Engineer: The target is the UPF0248 protein MJ1316 from Methanocaldococcus jannaschii: MGIFMLKEILNKIFWHPDYKREDFEVVILHRGAEENKKAISLDDVELKGNYLIYFDTYIPLHRILEIRNKKTGEILYKKK

The starting design is an antibody Fv: VH: QVQLVQSGAEVKKPGASVKVSCKASGYTLTASISHWVRQAPGQGLEWMGRIFVNSNKKKYAPRLQDRVTMTRDTSTSTVYMELSSLRSEDTAVYYCARHEERGGKIEEVWGQGTTVTVSS VL: DVVMTQSPLSLPVTLGQPASISCKSSQSVIDYDGDQKLNWFQQRPGQSPRRLIYKGTKLDSGVPDRFSGSGSGTDFTLKISRVEAEDVGVYYCMQSIDPLATFGQGTRLEIK

Backbone model:
Amino acid sequence: MGIFMLKEILNKIFWHPDYKREDFEVVILHRGAEENKKAISLDDVELKGNYLIYFDTYIPLHRILEIRNKKTGEILYKKK
Amino acid sequence: QVQLVQSGAEVKKPGASVKVSCKASGYTLTASISHWVRQAPGQGLEWMGRIFVNSNKKKYAPRLQDRVTMTRDTSTSTVYMELSSLRSEDTAVYYCARHEERGGKIEEVWGQGTTVTVSS
Amino acid sequence: DVVMTQSPLSLPVTLGQPASISCKSSQSVIDYDGDQKLNWFQQRPGQSPRRLIYKGTKLDSGVPDRFSGSGSGTDFTLKISRVEAEDVGVYYCMQSIDPLATFGQGTRLEIK
Repeated sequence: MGIFMLKEILNKIFWHPDYKREDFEVVILHRGAEENKKAISLDDVELKGNYLIYFDTYIPLHRILEIRNKKTGEILYKKK
Repeated sequence: QVQLVQSGAEVKKPGASVKVSCKASGYTLTASISHWVRQAPGQGLEWMGRIFVNSNKKKYAPRLQDRVTMTRDTSTSTVYMELSSLRSEDTAVYYCARHEERGGKIEEVWGQGTTVTVSS
Repeated sequence: DVVMTQSPLSLPVTLGQPASISCKSSQSVIDYDGDQKLNWFQQRPGQSPRRLIYKGTKLDSGVPDRFSGSGSGTDFTLKISRVEAEDVGVYYCMQSIDPLATFGQGTRLEIK
């Protein structure tokens, strides 16, 4: 259920003409980072299947804690 | 089994542009991220940028951002790097590299290199 | 930008002896999963670069086991346990944690 909603939101940001990837970021679980979190701009990743691709790194979508609009502060997704 | 074949050597004058092609053979269905790296004579490797082939999104090294353009033609599995306003310091071998997922491992494949010489 | 600093820049080695190359990053290269996004490349004279090591320590396919990688966070080492003539070339570290990938300056390994 949660992964389906997450993919729907990501697909909208990636492909819907009203959305610009550079306006959004995801917060992922990142061991060793401050508060174990890292923010990644959606302009820096590609969506493929159940992964975000970041250079040679494949980030499973279930690692995403939040999706945020960087300009407005709106939280579009937050993992329970 | 993926091979990257680059276009041939180029000789250019200062102020001109060059466009280098990089074609993948042994086609794969994995994510396609293409990078360009150059190497001036006797110097180290310099990362120039990358293109996400599927979405056509690009990121370029800041030193080159206003002169480099990367494009692709998905129907031919070919990516291109164009460098404009050439200077003598742009004389280098230009490499393409591609990330390709196979069996749970990210493989990195390099082209043979394209020599670009910029001289007056 | 993540700055990668290699040392030494020139490394003359006697055949059959060990070699060690250091790479330091200006920022941690540890990803979300604890993997170290640090790569080592070999470039033999006249050839394209070839990846030797990925994730800081893992040998790429077809790489002889006399090559090894070690280190953590920001400090990494490539070792060749017994240098052979075919090992002549330039060795580069590269970080892939940042969208702007960067290379070290290179270490030229030569047989003395």

How does it sit?

Analyst: The structures and the outcomes are all computed, with nothing measured. Numbering is sequential along each chain; H: and L: mark the heavy and light chains, and target residues have no prefix.

Both chains gather around F55. CDR-H2 meets R21 and the acidic D44 and E46, while L:Y32 in CDR-L1 lies against H30 and the strand from T57 to P60. This design is our first template, the running best against which each mutant is compared.

Engineer: What about N to F at position H:54, E to L at H:101 and D to E at L:98?

Analyst: The originals only graze E46, Y58 and the Y54–F55 pair, respectively. Predicted binding is about the same, so the template stays. H:F54 reaches W15 and H:L101 rests against Y51 and Y58, but contacts lost at F55 may offset that added packing.

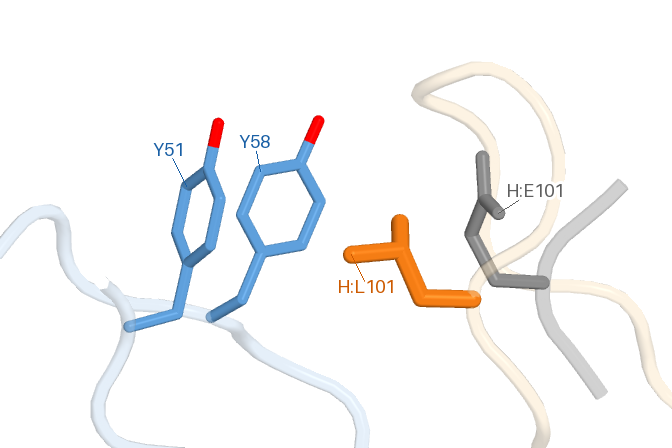
E to L at position H:101 beside Y51 and Y58, with the old side chain gray, the new one orange and target residues blue. Throughout, dashed lines are the polar contacts of just the one model drawn; the text counts only contacts that most of the models share.

Engineer: And H to Q at position H:99, where CDR-H3 lies against F55 and D56?

Analyst: Predicted binding is slightly stronger, and this becomes the template. Glutamine hardly reaches either residue, so the gain may be indirect, perhaps through a new salt bridge from H:E101 to K48.

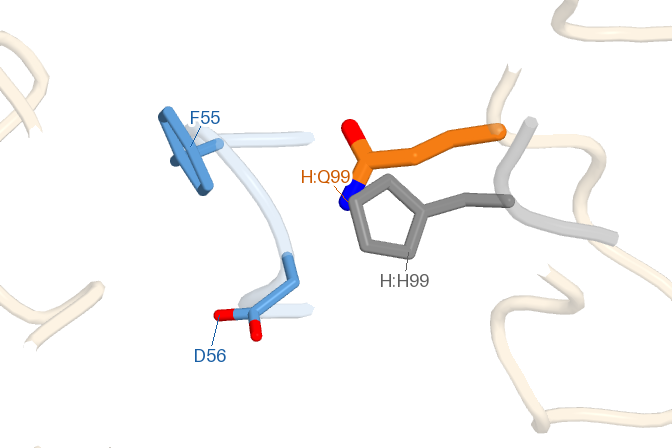
H to Q at position H:99, with F55 and D56.

Engineer: L:S96 in CDR-L3 touches F55 and hydrogen-bonds to D56. What does S to V do there?

Analyst: It is predicted to be severely damaging, and no reliable bound arrangement emerges. Valine lacks the hydroxyl for D56, and its branching may crowd the site.

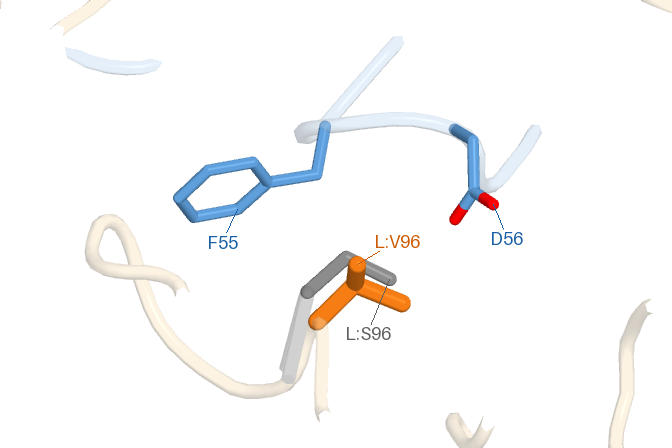
S to V at position L:96, with F55 and D56.

Engineer: How about F to V at position H:52, whose ring covers D44, V45 and E46?

Analyst: Predicted binding is far weaker, with no trustworthy placement on the target. Valine is probably too small to cover that stretch.

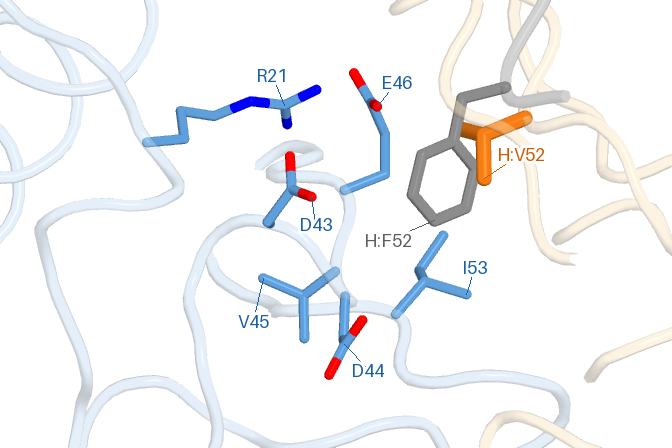
F to V at position H:52, near D44, V45 and E46.

Engineer: H:Q99 only brushes F55 and D56. What follows from Q to F?

Analyst: The replacement is predicted to be tolerated, without improving the template. The ring settles against F55, but the H:E101 bridge to K48 disappears, possibly an even trade.

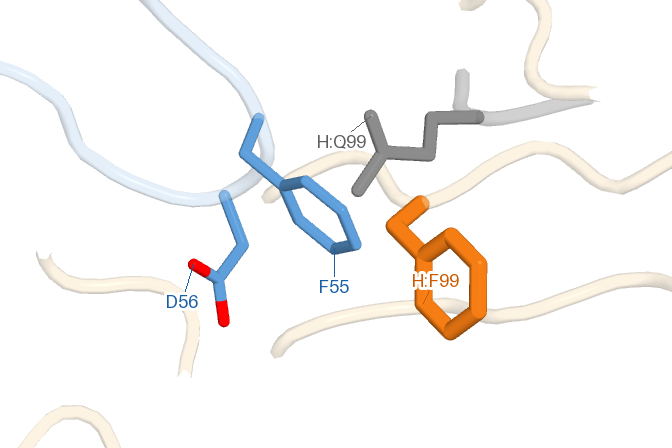
Q to F at position H:99, with F55 and D56.

Engineer: And H to Y at position H:35, a CDR-H1 contact with F55?

Analyst: Computed binding hardly changes, so histidine stays. Tyrosine also meets F55, suggesting that either ring serves.

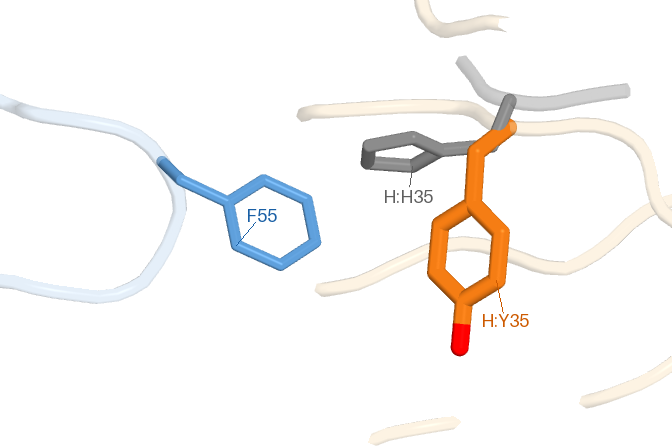
H to Y at position H:35, beside F55.

Engineer: Suppose we combine K to H at position H:57, Q to F at H:99 and G to R at H:104.

Analyst: The lysine lies against R21, the glutamine grazes F55 and D56, and the glycine has no lasting contact. The combination is computed to be favorable, and all three enter the template. H:H57 keeps R21 and adds a hydrogen bond to D43, which also gains a salt bridge from H:K59. H:F99 meets F55, while H:R104 finds no steady partner. Engaging D43 plausibly helps, since H:F99 alone makes little difference, but no single replacement can be credited.

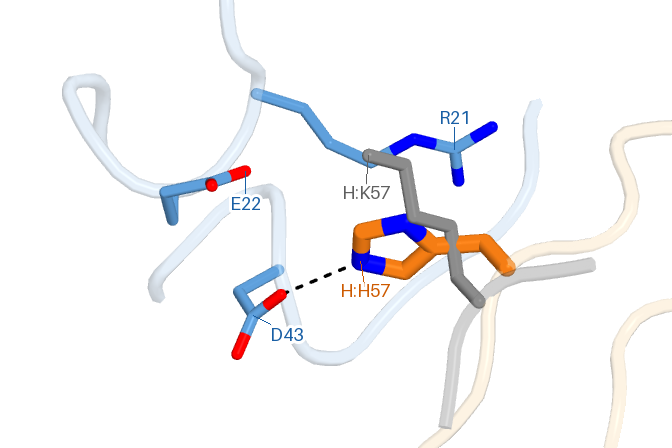
K to H at position H:57, with R21, E22 and D43.

Engineer: What about P to A at position L:99, which rests on D44 and Y54?

Analyst: Predicted binding is probably weaker, so proline stays. Alanine keeps both contacts and adds a backbone hydrogen bond to Y54, yet H:F99 loses F55. Proline's rigidity may help here.

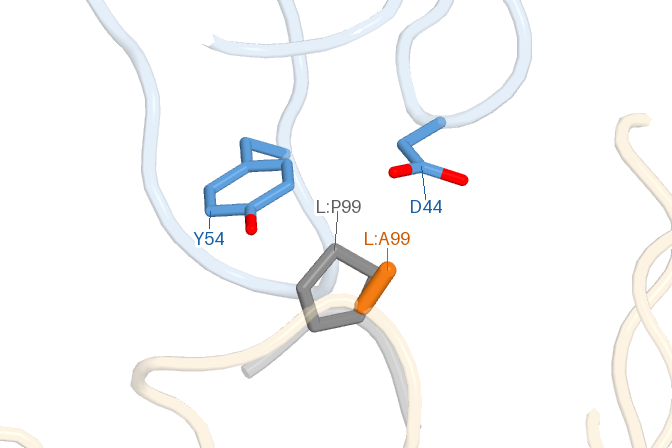
P to A at position L:99, with D44 and Y54.

Engineer: H:S55 touches W15 and hydrogen-bonds to R21 and E46. How does S to K fare?

Analyst: It is computed to be unfavorable, though with some doubt. Lysine retains W15 but loses the hydrogen bonds, likely because it is too long for the serine's niche and brings positive charge near R21.

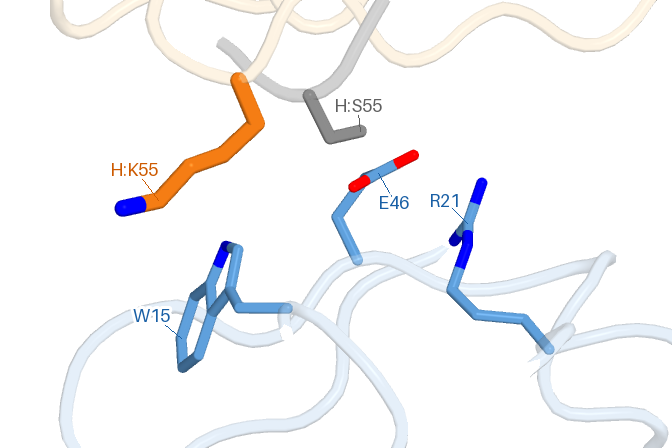
S to K at position H:55, with W15, R21 and E46.

Engineer: And I to L at position H:106, where CDR-H3 touches D56?

Analyst: Predicted binding holds level, and the template stays. Leucine makes no lasting target contact, which suggests this one contributes little.

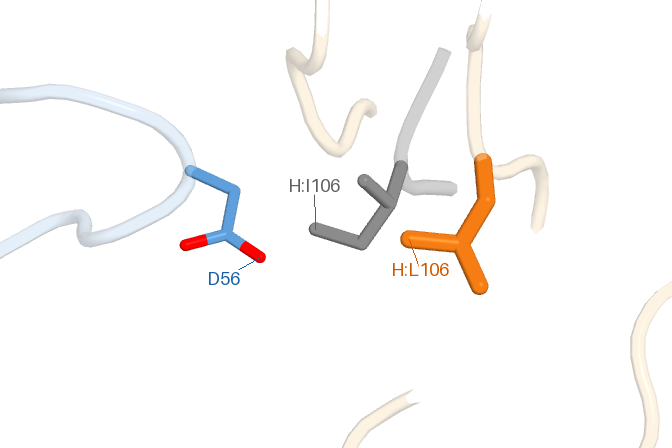
I to L at position H:106, near D56.

Engineer: What does H to M do at position H:35, against F55?

Analyst: Predicted binding is weaker. Methionine still reaches F55, but the H:K59 bridge to D43 and the H:I33 contact with I53 are lost. A flat ring, whether histidine or tyrosine, may organize the neighbors better than a flexible chain.

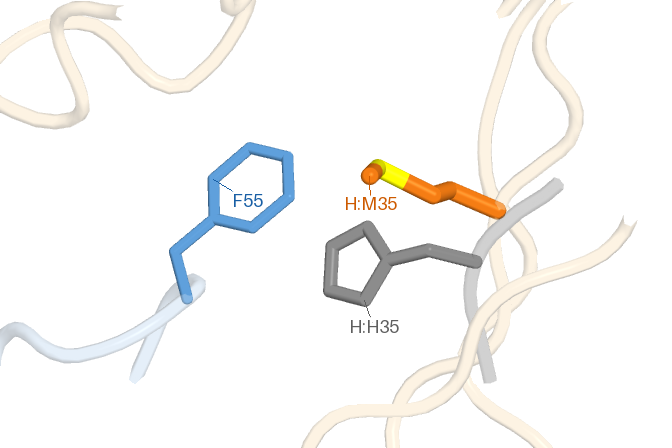
H to M at position H:35, beside F55.

Engineer: How about S to I at position H:55, the hydrogen-bond partner of R21 and E46?

Analyst: This is computed to be highly unfavorable, leaving no dependable model of the complex. Isoleucine's side chain cannot form those bonds, and like lysine it is probably too bulky.

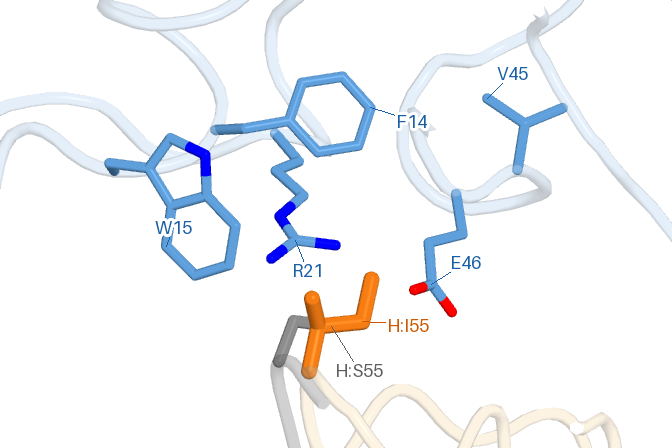
S to I at position H:55, near W15, R21 and E46.

Engineer: H:I33 in CDR-H1 sits against I53 and Y54. What happens with I to W?

Analyst: The mutant's predicted binding is weaker. Tryptophan touches E46 and Y54 but leaves I53, and H:F52 comes away from D44 and V45. The double ring may be too large to fit well.

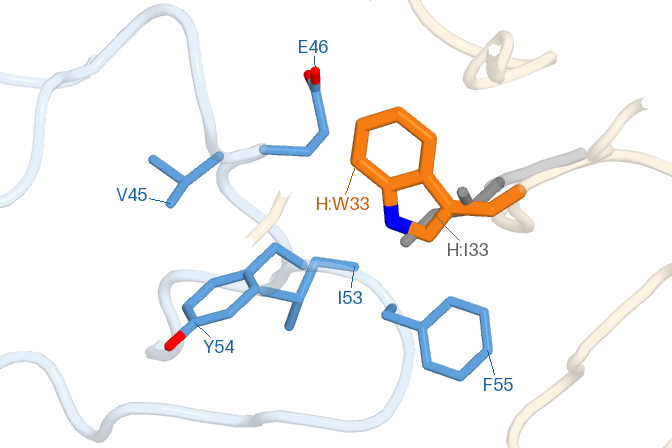
I to W at position H:33, near E46, I53 and Y54.

Engineer: And F to N at position H:99, now resting on F55?

Analyst: That replacement is predicted to be damaging. Asparagine scarcely reaches F55, and the returning H:E101 bridge to K48 does not compensate. Lost packing may matter in this template, although glutamine matches phenylalanine in the earlier one.

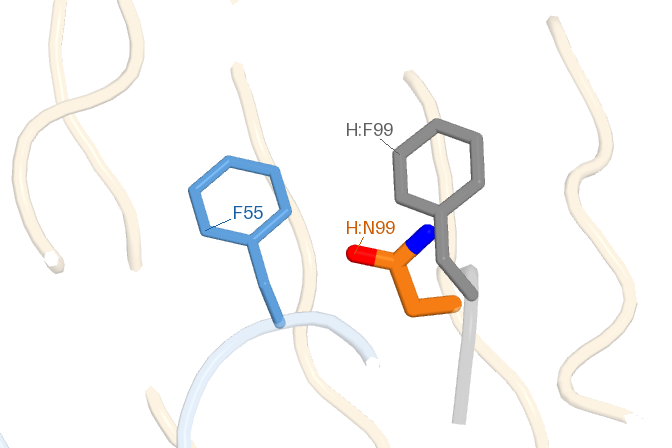
F to N at position H:99, beside F55.

Engineer: What about I to F at position H:33, against I53 and Y54?

Analyst: It is predicted to be tolerated, with no gain, so isoleucine stays. Phenylalanine keeps both contacts and adds E46 and F55. H:F52 again loses D44 and V45, but the broader packing may repay that cost better than tryptophan's does.

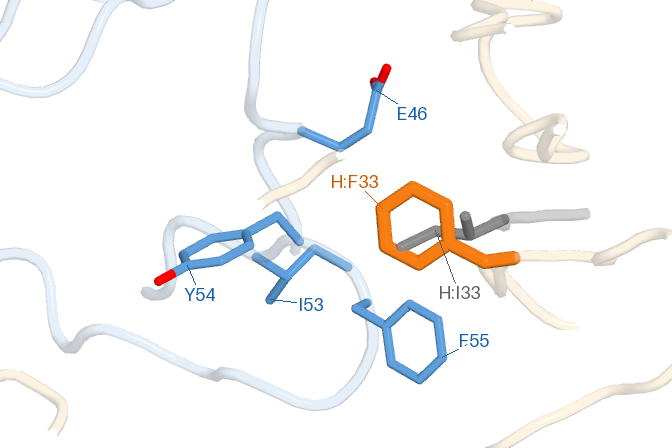
I to F at position H:33, with E46, I53, Y54 and F55.

Engineer: L:K37 in CDR-L1 hydrogen-bonds to the backbone of D56 and touches T57. What does K to Y do?

Analyst: Predicted binding is much weaker, and the antibody cannot be placed with confidence. A slender, positive side chain probably suits the acidic D56 far better than a bulky neutral ring.

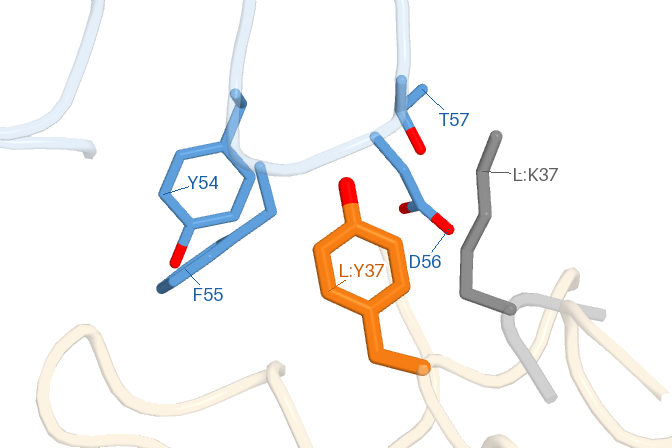
K to Y at position L:37, near D56 and T57.

Engineer: And I to E at position L:97, which hydrogen-bonds to Y54 through its backbone?

Analyst: It is predicted to be advantageous and joins the template. Glutamate forms a salt bridge with K38, and both lies against Y54 and hydrogen-bonds to it. The carboxylate seems to use polar partners that isoleucine's side chain cannot.

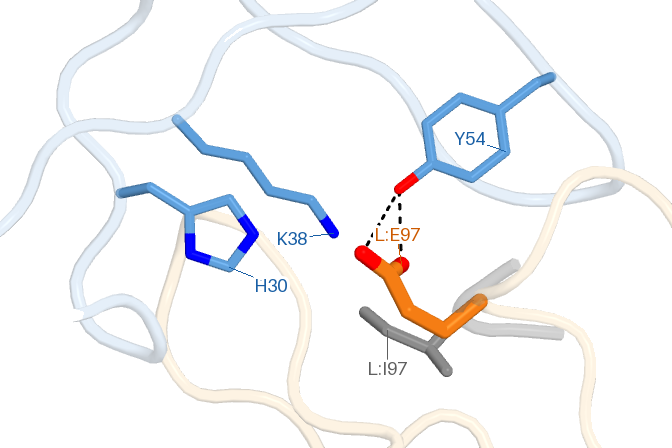
I to E at position L:97, with H30, K38 and Y54.

Engineer: How does F to Y fare at position H:52, over D44, V45 and E46?

Analyst: Predicted binding is weaker. Tyrosine gains a hydrogen bond to the backbone of I53 but gives up D44, so accommodating the hydroxyl may shift the ring from its preferred seat.

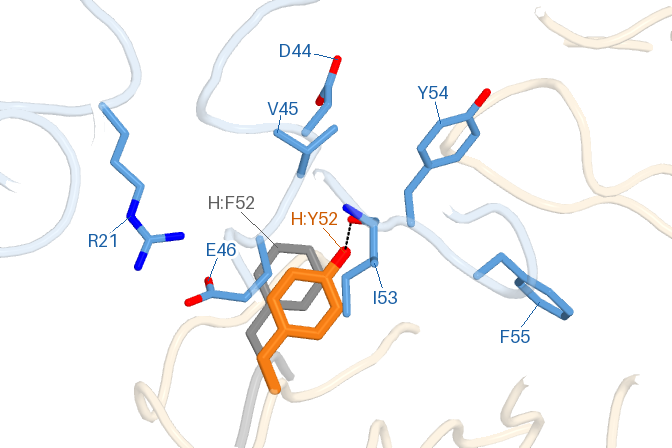
F to Y at position H:52, near D44, V45, E46 and I53.

Engineer: What about E to L at position H:101, P to A at L:99 and A to G at L:101?

Analyst: The originals touch Y58, D44 and F55, respectively. Predicted binding is essentially unchanged, and the template stays. Leucine keeps Y58 and alanine keeps D44, while glycine only skims F55. The individual effects may be small or may cancel.

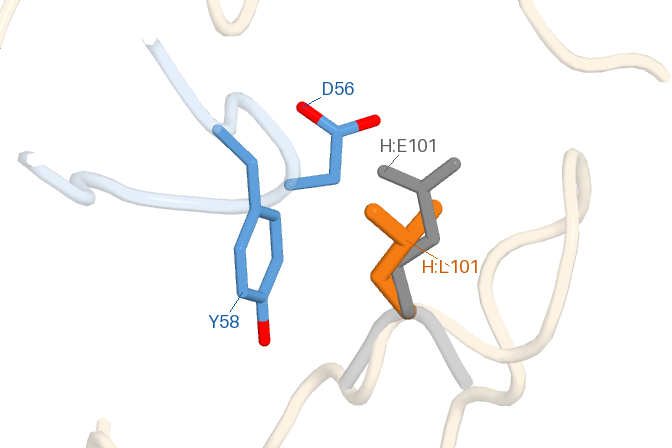
E to L at position H:101, with D56 and Y58.

Engineer: Which design comes out best overall?

Analyst: The one carrying H:H57, H:F99, H:R104 and L:E97: VH: QVQLVQSGAEVKKPGASVKVSCKASGYTLTASISHWVRQAPGQGLEWMGRIFVNSNHKKYAPRLQDRVTMTRDTSTSTVYMELSSLRSEDTAVYYCARFEERGRKIEEVWGQGTTVTVSS VL: DVVMTQSPLSLPVTLGQPASISCKSSQSVIDYDGDQKLNWFQQRPGQSPRRLIYKGTKLDSGVPDRFSGSGSGTDFTLKISRVEAEDVGVYYCMQSEDPLATFGQGTRLEIK

Its predicted binding is far stronger than the starting design's, with moderate confidence in the modelled interface.

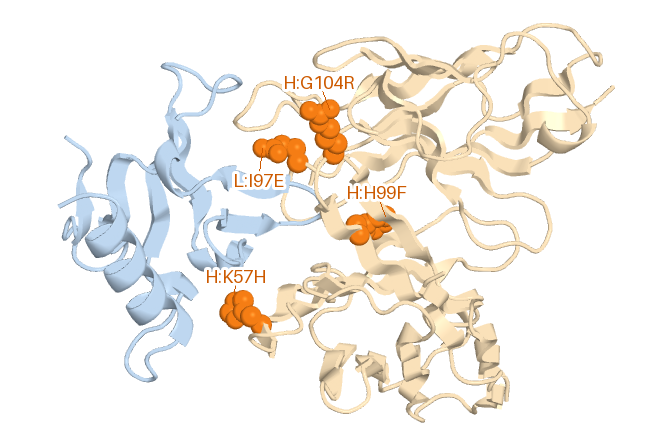
The whole final complex, with the target pale blue, the binder pale orange and side chains that differ from the start as orange spheres.

Engineer: So what does this target want from a binder?

Analyst: The predictions favor enclosing F55 with both chains, using isoleucine or phenylalanine at H:33, a ring at H:35 and, in the later template, phenylalanine over asparagine at H:99. Nearby, they favor phenylalanine at H:52 across D44 to E46, and small hydroxyl side chains at H:55 for R21 and E46 and at L:96 for D56.

Around that core they favor matched polar partners: L:K37 for D56, L:E97 for K38 and possibly H:H57 for D43. L:Y32 and H:K59 also carry modelled contacts, though no mutant tests them.

They argue against larger side chains at either serine, valine or tyrosine at H:52, tryptophan at H:33, methionine at H:35 and tyrosine at L:37. Extra hydrophobic contact alone brings no dependable predicted gain.